# Nanobody mutations at the interface with a DUF6870 protein

The starting design is a 117-residue nanobody that sits against its target, a DUF6870 domain-containing protein from Eubacteriales, mainly through CDR2.

Target: MKMTNENHIRIDGETLAAELGYDNLLEMRMELSRMSNMRPGELKPEDLTELTEIEVDETLTEEQQVLSLLRQTRNPYYYRYEGMIVTISDNGRKQLEHFLSECLFGE

Starting nanobody: QVQLVESGGGLVQPGGSLRLSCAASRSISSFFSIGWYRQAPGKERESVASHFGQFIVMYADSVKGRFTISRDNAKNTVYLQMNSLKPEDTAVYYCTTYTKSTGEESWGQGTQVTVSS

This is the structural model for those sequences.
Amino acid sequence: MKMTNENHIRIDGETLAAELGYDNLLEMRMELSRMSNMRPGELKPEDLTELTEIEVDETLTEEQQVLSLLRQTRNPYYYRYEGMIVTISDNGRKQLEHFLSECLFGE
Amino acid sequence: QVQLVESGGGLVQPGGSLRLSCAASRSISSFFSIGWYRQAPGKERESVASHFGQFIVMYADSVKGRFTISRDNAKNTVYLQMNSLKPEDTAVYYCTTYTKSTGEESWGQGTQVTVSS
Repeated sequence: MKMTNENHIRIDGETLAAELGYDNLLEMRMELSRMSNMRPGELKPEDLTELTEIEVDETLTEEQQVLSLLRQTRNPYYYRYEGMIVTISDNGRKQLEHFLSECLFGE
Repeated sequence: QVQLVESGGGLVQPGGSLRLSCAASRSISSFFSIGWYRQAPGKERESVASHFGQFIVMYADSVKGRFTISRDNAKNTVYLQMNSLKPEDTAVYYCTTYTKSTGEESWGQGTQVTVSS
């Protein structure tokens, strides 16, 4: 349990949505929810990021790592690797949803 | 130069479970990937499950839903929980790592898993 406002990343959600190519934060919320619920058979490989193109820095805080993934990917839940579709881990999904609710959507 | 030591293999009946461990001689956060391959007699090695950083995992289709990879950075260890084991899972399981900055690939000596009634 950690409850300090000084430790959370505060990002203007509309600015981030525009940076990522969404019209607004609502569209970003809706699209991320849709991507989260996709089954592998619904995925188009051309819509996924190749995993070897992602830079990971584990010295960053978990919130910073989540934000870094959002900035490097179109779909943060699924990736391509060596012709396969790979997925965010259970812990990664928890951290992503925590970030979205606490730091981006203000909830 | 990375040393990888697997443990946890053994003989188990179909439907049983085993948990493999792989202890690394350095921080597992330094690897681009760390995970498991397996090789059955007369077959080519195949990827089973891998971690890419803390947040991204891959599973072979044949093990999805039955196997779970996990890691403990404090212990420099990665695990493979194998449930609902089938005879087809019989193989030597290898812990493997890849370091992106050097191109170095490392393999442990392997641990035997045998699923037989």

All structures and binding effects described here come from computation, not measurement. Residues are numbered sequentially along each chain, without an antibody scheme.

In CDR2, Phe55 lies between the target helices bearing Gln65 and Gly92, and the backbones of Phe55 and Val57 hydrogen-bond to those of target Ser89 and Thr87. Binder Phe32, Phe52, Ile56 and Met58 cover a largely hydrophobic patch that includes target Leu51, Tyr79, Tyr81 and Val86. Binder Arg71 forms a salt bridge with target Glu58. All mutations are in the nanobody, each made on the parent, the best design so far.

## 1. Ser29Arg/Phe55Leu

Ser29Arg/Phe55Leu is predicted to leave binding about unchanged. Arg29 rests against target Glu58, as serine does. Leu55 keeps the backbone bonds to target Ser89 while trading target Glu62, Asn91 and Gln95 for Val66, so an aromatic ring seems dispensable here. Neither mutation is retained.

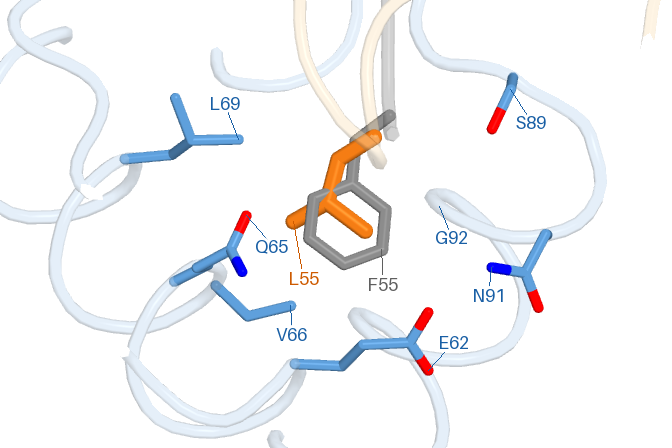
Phe55Leu near target Gln65, Val66 and Ser89, with the old side chain gray, the new one orange and target residues blue. In every panel, a dashed line is a polar contact in that particular model; the text follows the consensus of the predictions, so the two can differ.

## 2. Phe52Leu/Ile56Leu

Phe52Leu/Ile56Leu is expected to reduce affinity. In the parent, both residues touch target Leu51, with Phe52 also meeting target Tyr81 and Ile56 target Tyr79. The variant cannot be placed reliably, but since leucine is also hydrophobic, shape may matter on this patch.

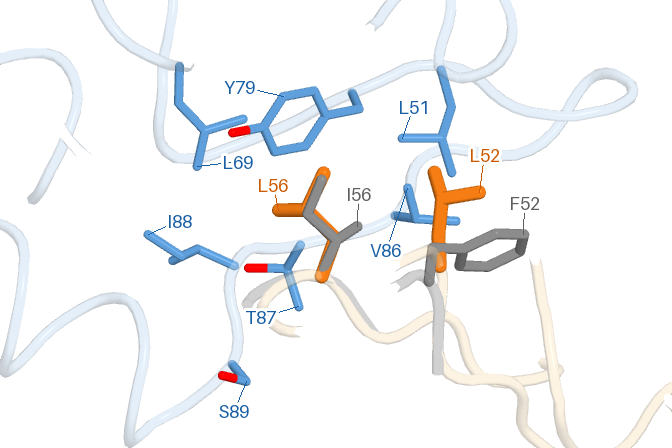
Phe52Leu/Ile56Leu laid onto the parent's pose, near target Leu51, Tyr79 and Val86.

## 3. Phe32Leu/Gly53Leu

With Phe32Leu/Gly53Leu, the nanobody is less likely to bind, by the model. The parent's Phe32 covers target Leu51, Thr52 and Tyr81, while Gly53 grazes target Glu58. The new arrangement is uncertain; either the lost ring or added bulk in CDR2 could be responsible.

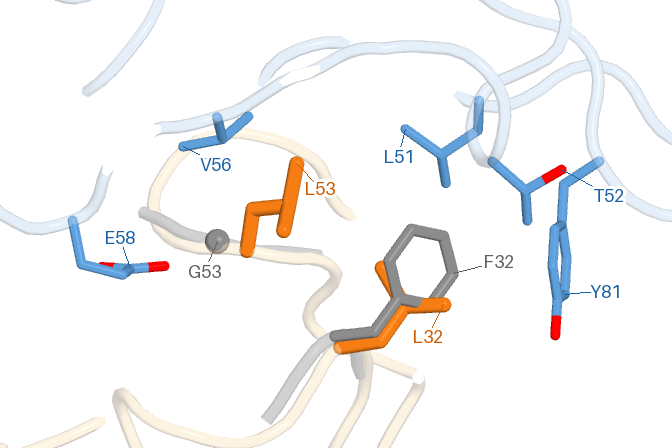
Phe32Leu/Gly53Leu with target Leu51, Thr52, Glu58 and Tyr81.

## 4. Phe32His/Phe55Leu

Phe32His/Phe55Leu is predicted to boost binding, and this design becomes the parent. His32 gives up packing against target Leu51 and Tyr81, keeps Thr52, reaches Val56 and hydrogen-bonds to the target's Ile54 backbone, which a phenyl ring cannot do. Leu55 again gains target Val66 and holds Ser89.

Elsewhere, binder Tyr37 gains hydrogen bonds to target Tyr81 and Glu82, and binder Ser47 to Glu82, while Val57 loses its bond to target Thr87. The added polar contacts plausibly explain the gain, though neither mutation is tested alone.

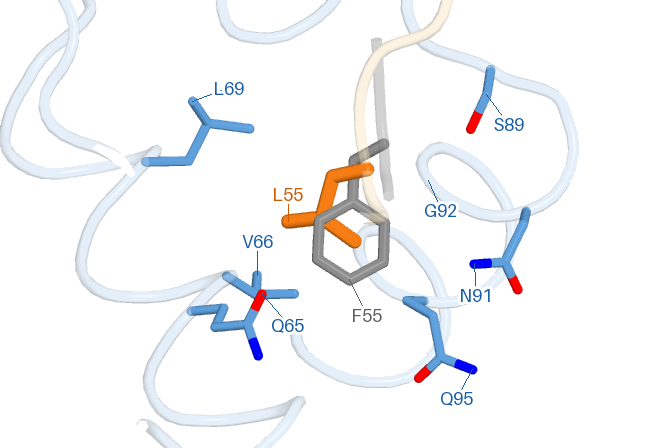
Phe55Leu among target Gln65, Val66, Leu69 and Gln95.

## 5. Ser29Lys/Gly53Pro

Ser29Lys/Gly53Pro is expected to reduce affinity sharply. Both original residues lie by target Glu58, and Gly53 also skims target Val56. Lysine should suit that acidic neighbor, so proline may be distorting CDR2, but there is no dependable structure to confirm it.

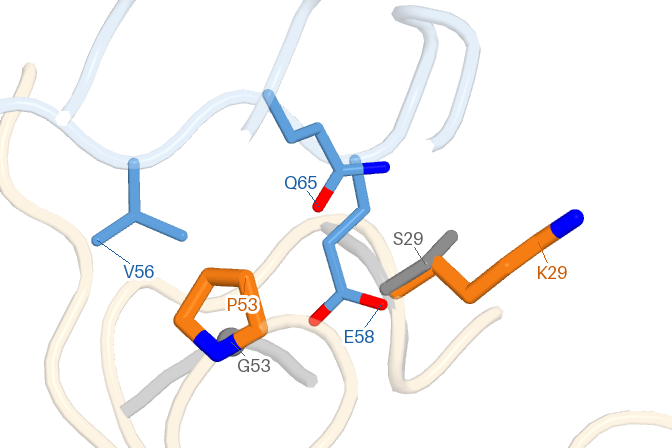
Ser29Lys/Gly53Pro laid onto the parent's pose, beside target Val56, Glu58 and Gln65.

## 6. Ser29Asp/Gln54Glu

For Ser29Asp/Gln54Glu, the prediction is diminished binding. Asp29 stays against target Glu58, while Glu54 exchanges contact with target Gln65 for a place near Glu58 and Glu62. Repulsion between like charges is a likely cause. Binder Ser47 and Lys100 also lose hydrogen bonds.

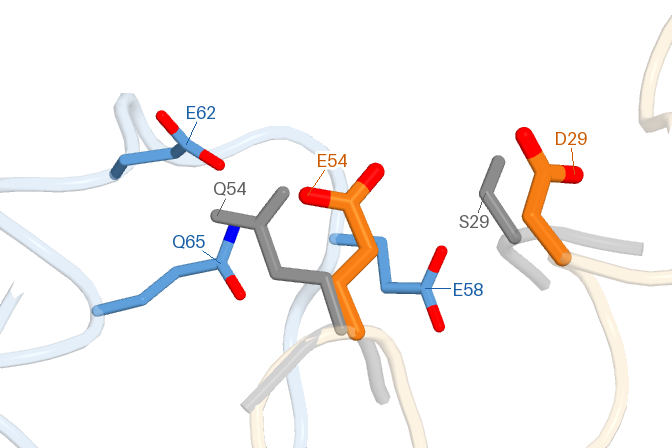
Ser29Asp/Gln54Glu with target Glu58, Glu62 and Gln65.

## 7. Met58Tyr/Lys100His

Met58Tyr/Lys100His makes binding far less likely, by the model. The parent's Met58 lies against target Tyr81 and Val86, and its Lys100 bonds to the target backbone at Thr52 and Glu53 and pairs with Glu55. The variant's placement is unresolved. A shorter, mostly neutral histidine may miss those partners, or tyrosine may fit poorly.

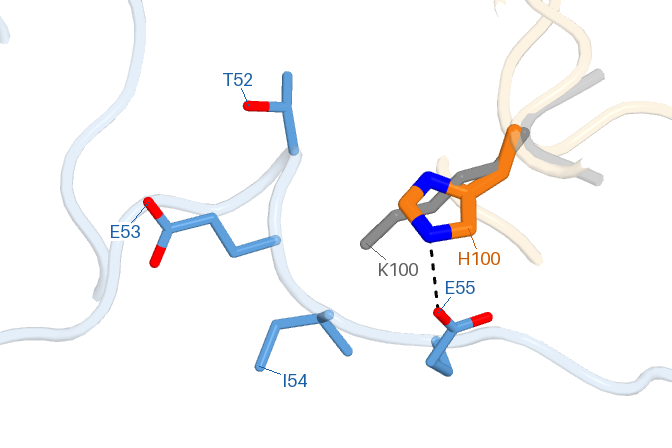
Lys100His beside target Thr52, Glu53, Ile54 and Glu55.

## 8. Phe52Met/Leu55His

Phe52Met/Leu55His is predicted to diminish binding greatly. It removes the ring that meets target Leu51 and Tyr81, and puts a polar group where leucine touches target Val66 and Leu69. Poorer hydrophobic packing is plausible, although the new contacts cannot be established.

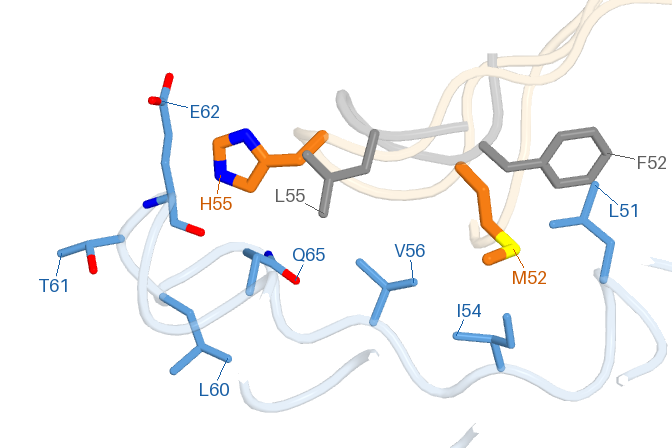
Phe52Met/Leu55His with target Leu51, Val56, Glu62 and Gln65.

## 9. Gln54Leu/Val57Ser

With Gln54Leu/Val57Ser, expected affinity falls steeply. Leu54 keeps target Gln65 and adds a backbone bond to target Asn91, but sets a nonpolar side chain against the target's charged Glu58 and Glu62. Ser57 only brushes the target around Ser89, where valine makes firm contact. Either change could outweigh the new bond.

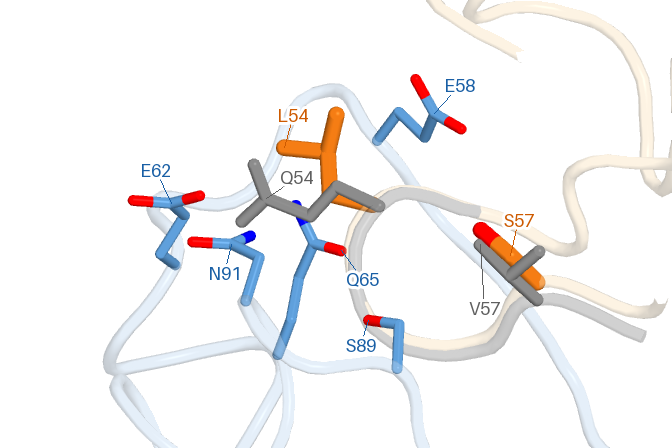
Gln54Leu/Val57Ser near target Glu58, Glu62, Gln65 and Ser89.

## 10. Gly53Ser/Leu55Phe

The Gly53Ser/Leu55Phe design is much less likely to bind, by the model. Ser53 presses against target Val56, and Phe55 loses target Leu69 and the backbone-to-backbone bond with Ser89. Binder His32 parts from target Val56, and Tyr37 loses its bond to target Tyr81. Phenylalanine allows that backbone pairing in the starting design, so serine may be displacing the loop.

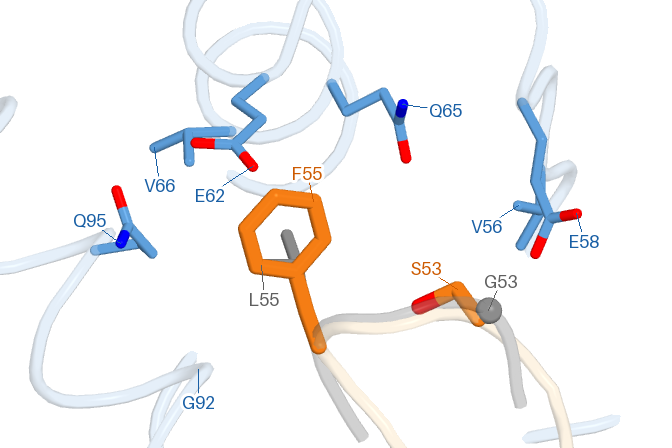
Gly53Ser/Leu55Phe with target Val56, Glu62, Gln65 and Val66.

## 11. Gln54Thr/Lys100Val

Gln54Thr/Lys100Val is expected to reduce affinity substantially. Thr54 hydrogen-bonds to target Gln65, but Val100 finds no lasting partner, forfeiting lysine's backbone bonds and its salt bridge to target Glu55. Binder Tyr37 and Ser47 also lose bonds. The missing reach and charge in CDR3 are a probable contributor.

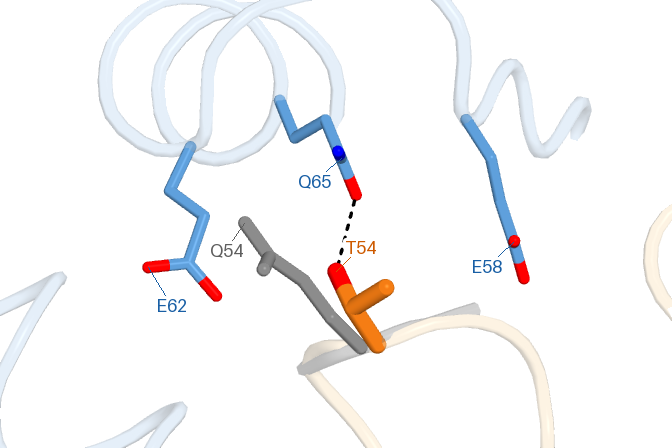
Gln54Thr beside target Glu58, Glu62 and Gln65.

## 12. Phe52Pro/Met58Phe

For Phe52Pro/Met58Phe, the model predicts a large loss of binding. Both parent residues touch target Tyr81, flanked by Leu51 and Val86. No trustworthy complex emerges; proline may bend CDR2, and phenylalanine may be too rigid to replace methionine.

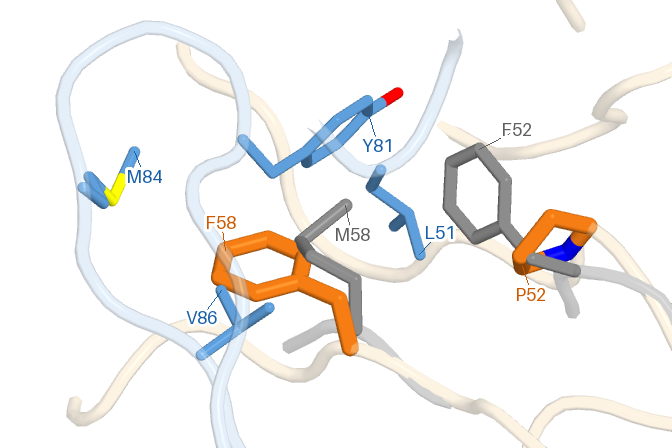
Phe52Pro/Met58Phe with target Leu51, Tyr81, Met84 and Val86.

## 13. Ser29Arg/Glu105Arg

Ser29Arg/Glu105Arg is expected to enhance affinity, and both mutations join the parent. Arg29 stays against target Glu58, while Arg105 hydrogen-bonds to target Tyr81, where glutamate has no stable contact. Binder Gln54 gains a bond to target Gln95, and Lys100 loses its bond to target Glu53.

Extra positive charge probably suits this acidic target. The unchanged outcome of design 1 hints that Arg105 matters more, but neither mutation is isolated.

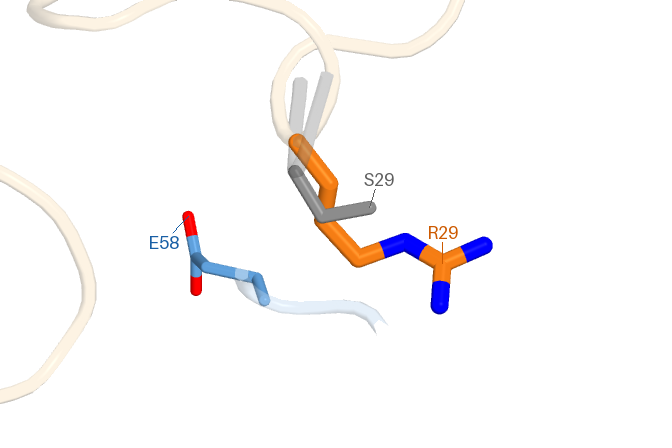
Ser29Arg beside target Glu58.

## 14. Phe52Tyr/Met58Trp

Phe52Tyr/Met58Trp is predicted to diminish binding severely. Tyr52 keeps target Leu51, and Trp58 meets target Met84 and Val86, but both leave Tyr81. Binder His32, Tyr37 and Gln54 also lose contacts, suggesting that the larger side chains push the interface out of alignment.

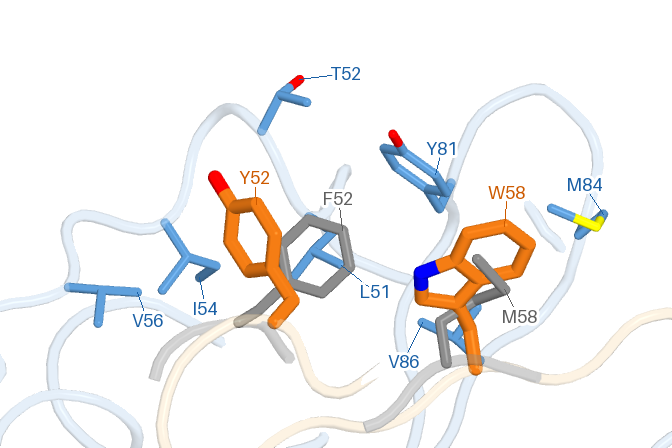
Phe52Tyr/Met58Trp near target Leu51, Tyr81, Met84 and Val86.

## 15. Leu55Ser/Val57Leu

Leu55Ser/Val57Leu leaves the nanobody far less likely to bind, by the model. The parent's Leu55 fills the space among target Gln65, Val66, Gly92 and Gln95, and its Val57 rests on target Ser89. Serine may underfill that space or leucine crowd its neighbors, though the variant's geometry remains unknown.

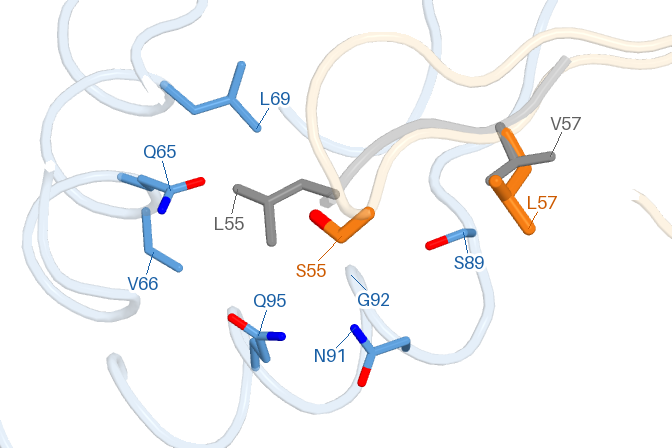
Leu55Ser/Val57Leu laid onto the parent's pose, near target Val66, Ser89 and Gly92.

## 16. Gly53Ser/Leu55Asp

Gly53Ser/Leu55Asp is expected to reduce affinity greatly. Asp55 hydrogen-bonds to target Ser89 and Asn91 but abandons Gln65, Val66 and Gln95. Ser53 again meets target Val56, while binder His32 and Tyr37 lose contacts, echoing design 10. New contacts from binder Arg29, Gln54 and Ile56 apparently cannot offset a shifted loop or a charge in a partly hydrophobic site.

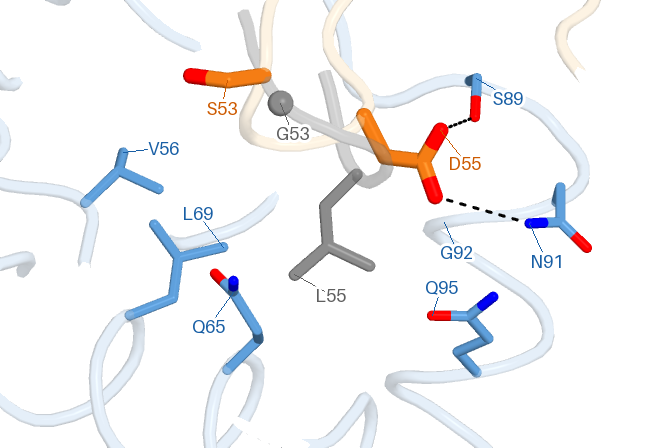
Gly53Ser/Leu55Asp with target Val56, Gln65, Ser89 and Asn91.

## What the predictions favor

The best overall is design 13, carrying Ser29Arg/Phe32His/Phe55Leu/Glu105Arg. Its interface is modelled with confidence, and it is predicted to bind far better than the starting design.

Final nanobody: QVQLVESGGGLVQPGGSLRLSCAASRSIRSFHSIGWYRQAPGKERESVASHFGQLIVMYADSVKGRFTISRDNAKNTVYLQMNSLKPEDTAVYYCTTYTKSTGERSWGQGTQVTVSS

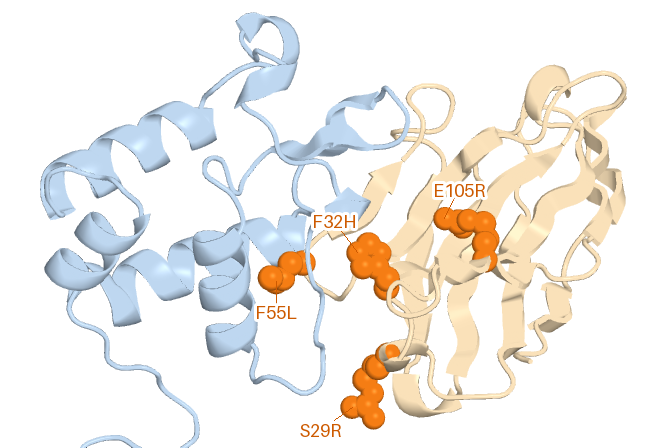
The final complex, with the target pale blue, the binder pale orange and side chains that differ from the start as orange spheres.

Because mutations come in pairs, preferences at single positions are inferences. The predictions favor a hydrophobic CDR2 core: Phe52, Ile56 and Met58 on the patch around target Leu51 and Tyr81, Val57 against target Ser89, and a nonpolar residue such as Leu55 between the helices, its backbone paired with target Ser89.

Around that core they favor hydrogen-bonding side chains at binder His32, Tyr37 and Gln54, and long, positive ones: Arg29 and Arg71 by target Glu58, Lys100 by target Glu55, and Arg105 by target Tyr81. They disfavor acidic residues facing target Glu58 and Glu62 and, in the binder, replacement of Phe52, Gly53 or Lys100, polar residues at position 55 and aromatic rings at position 58.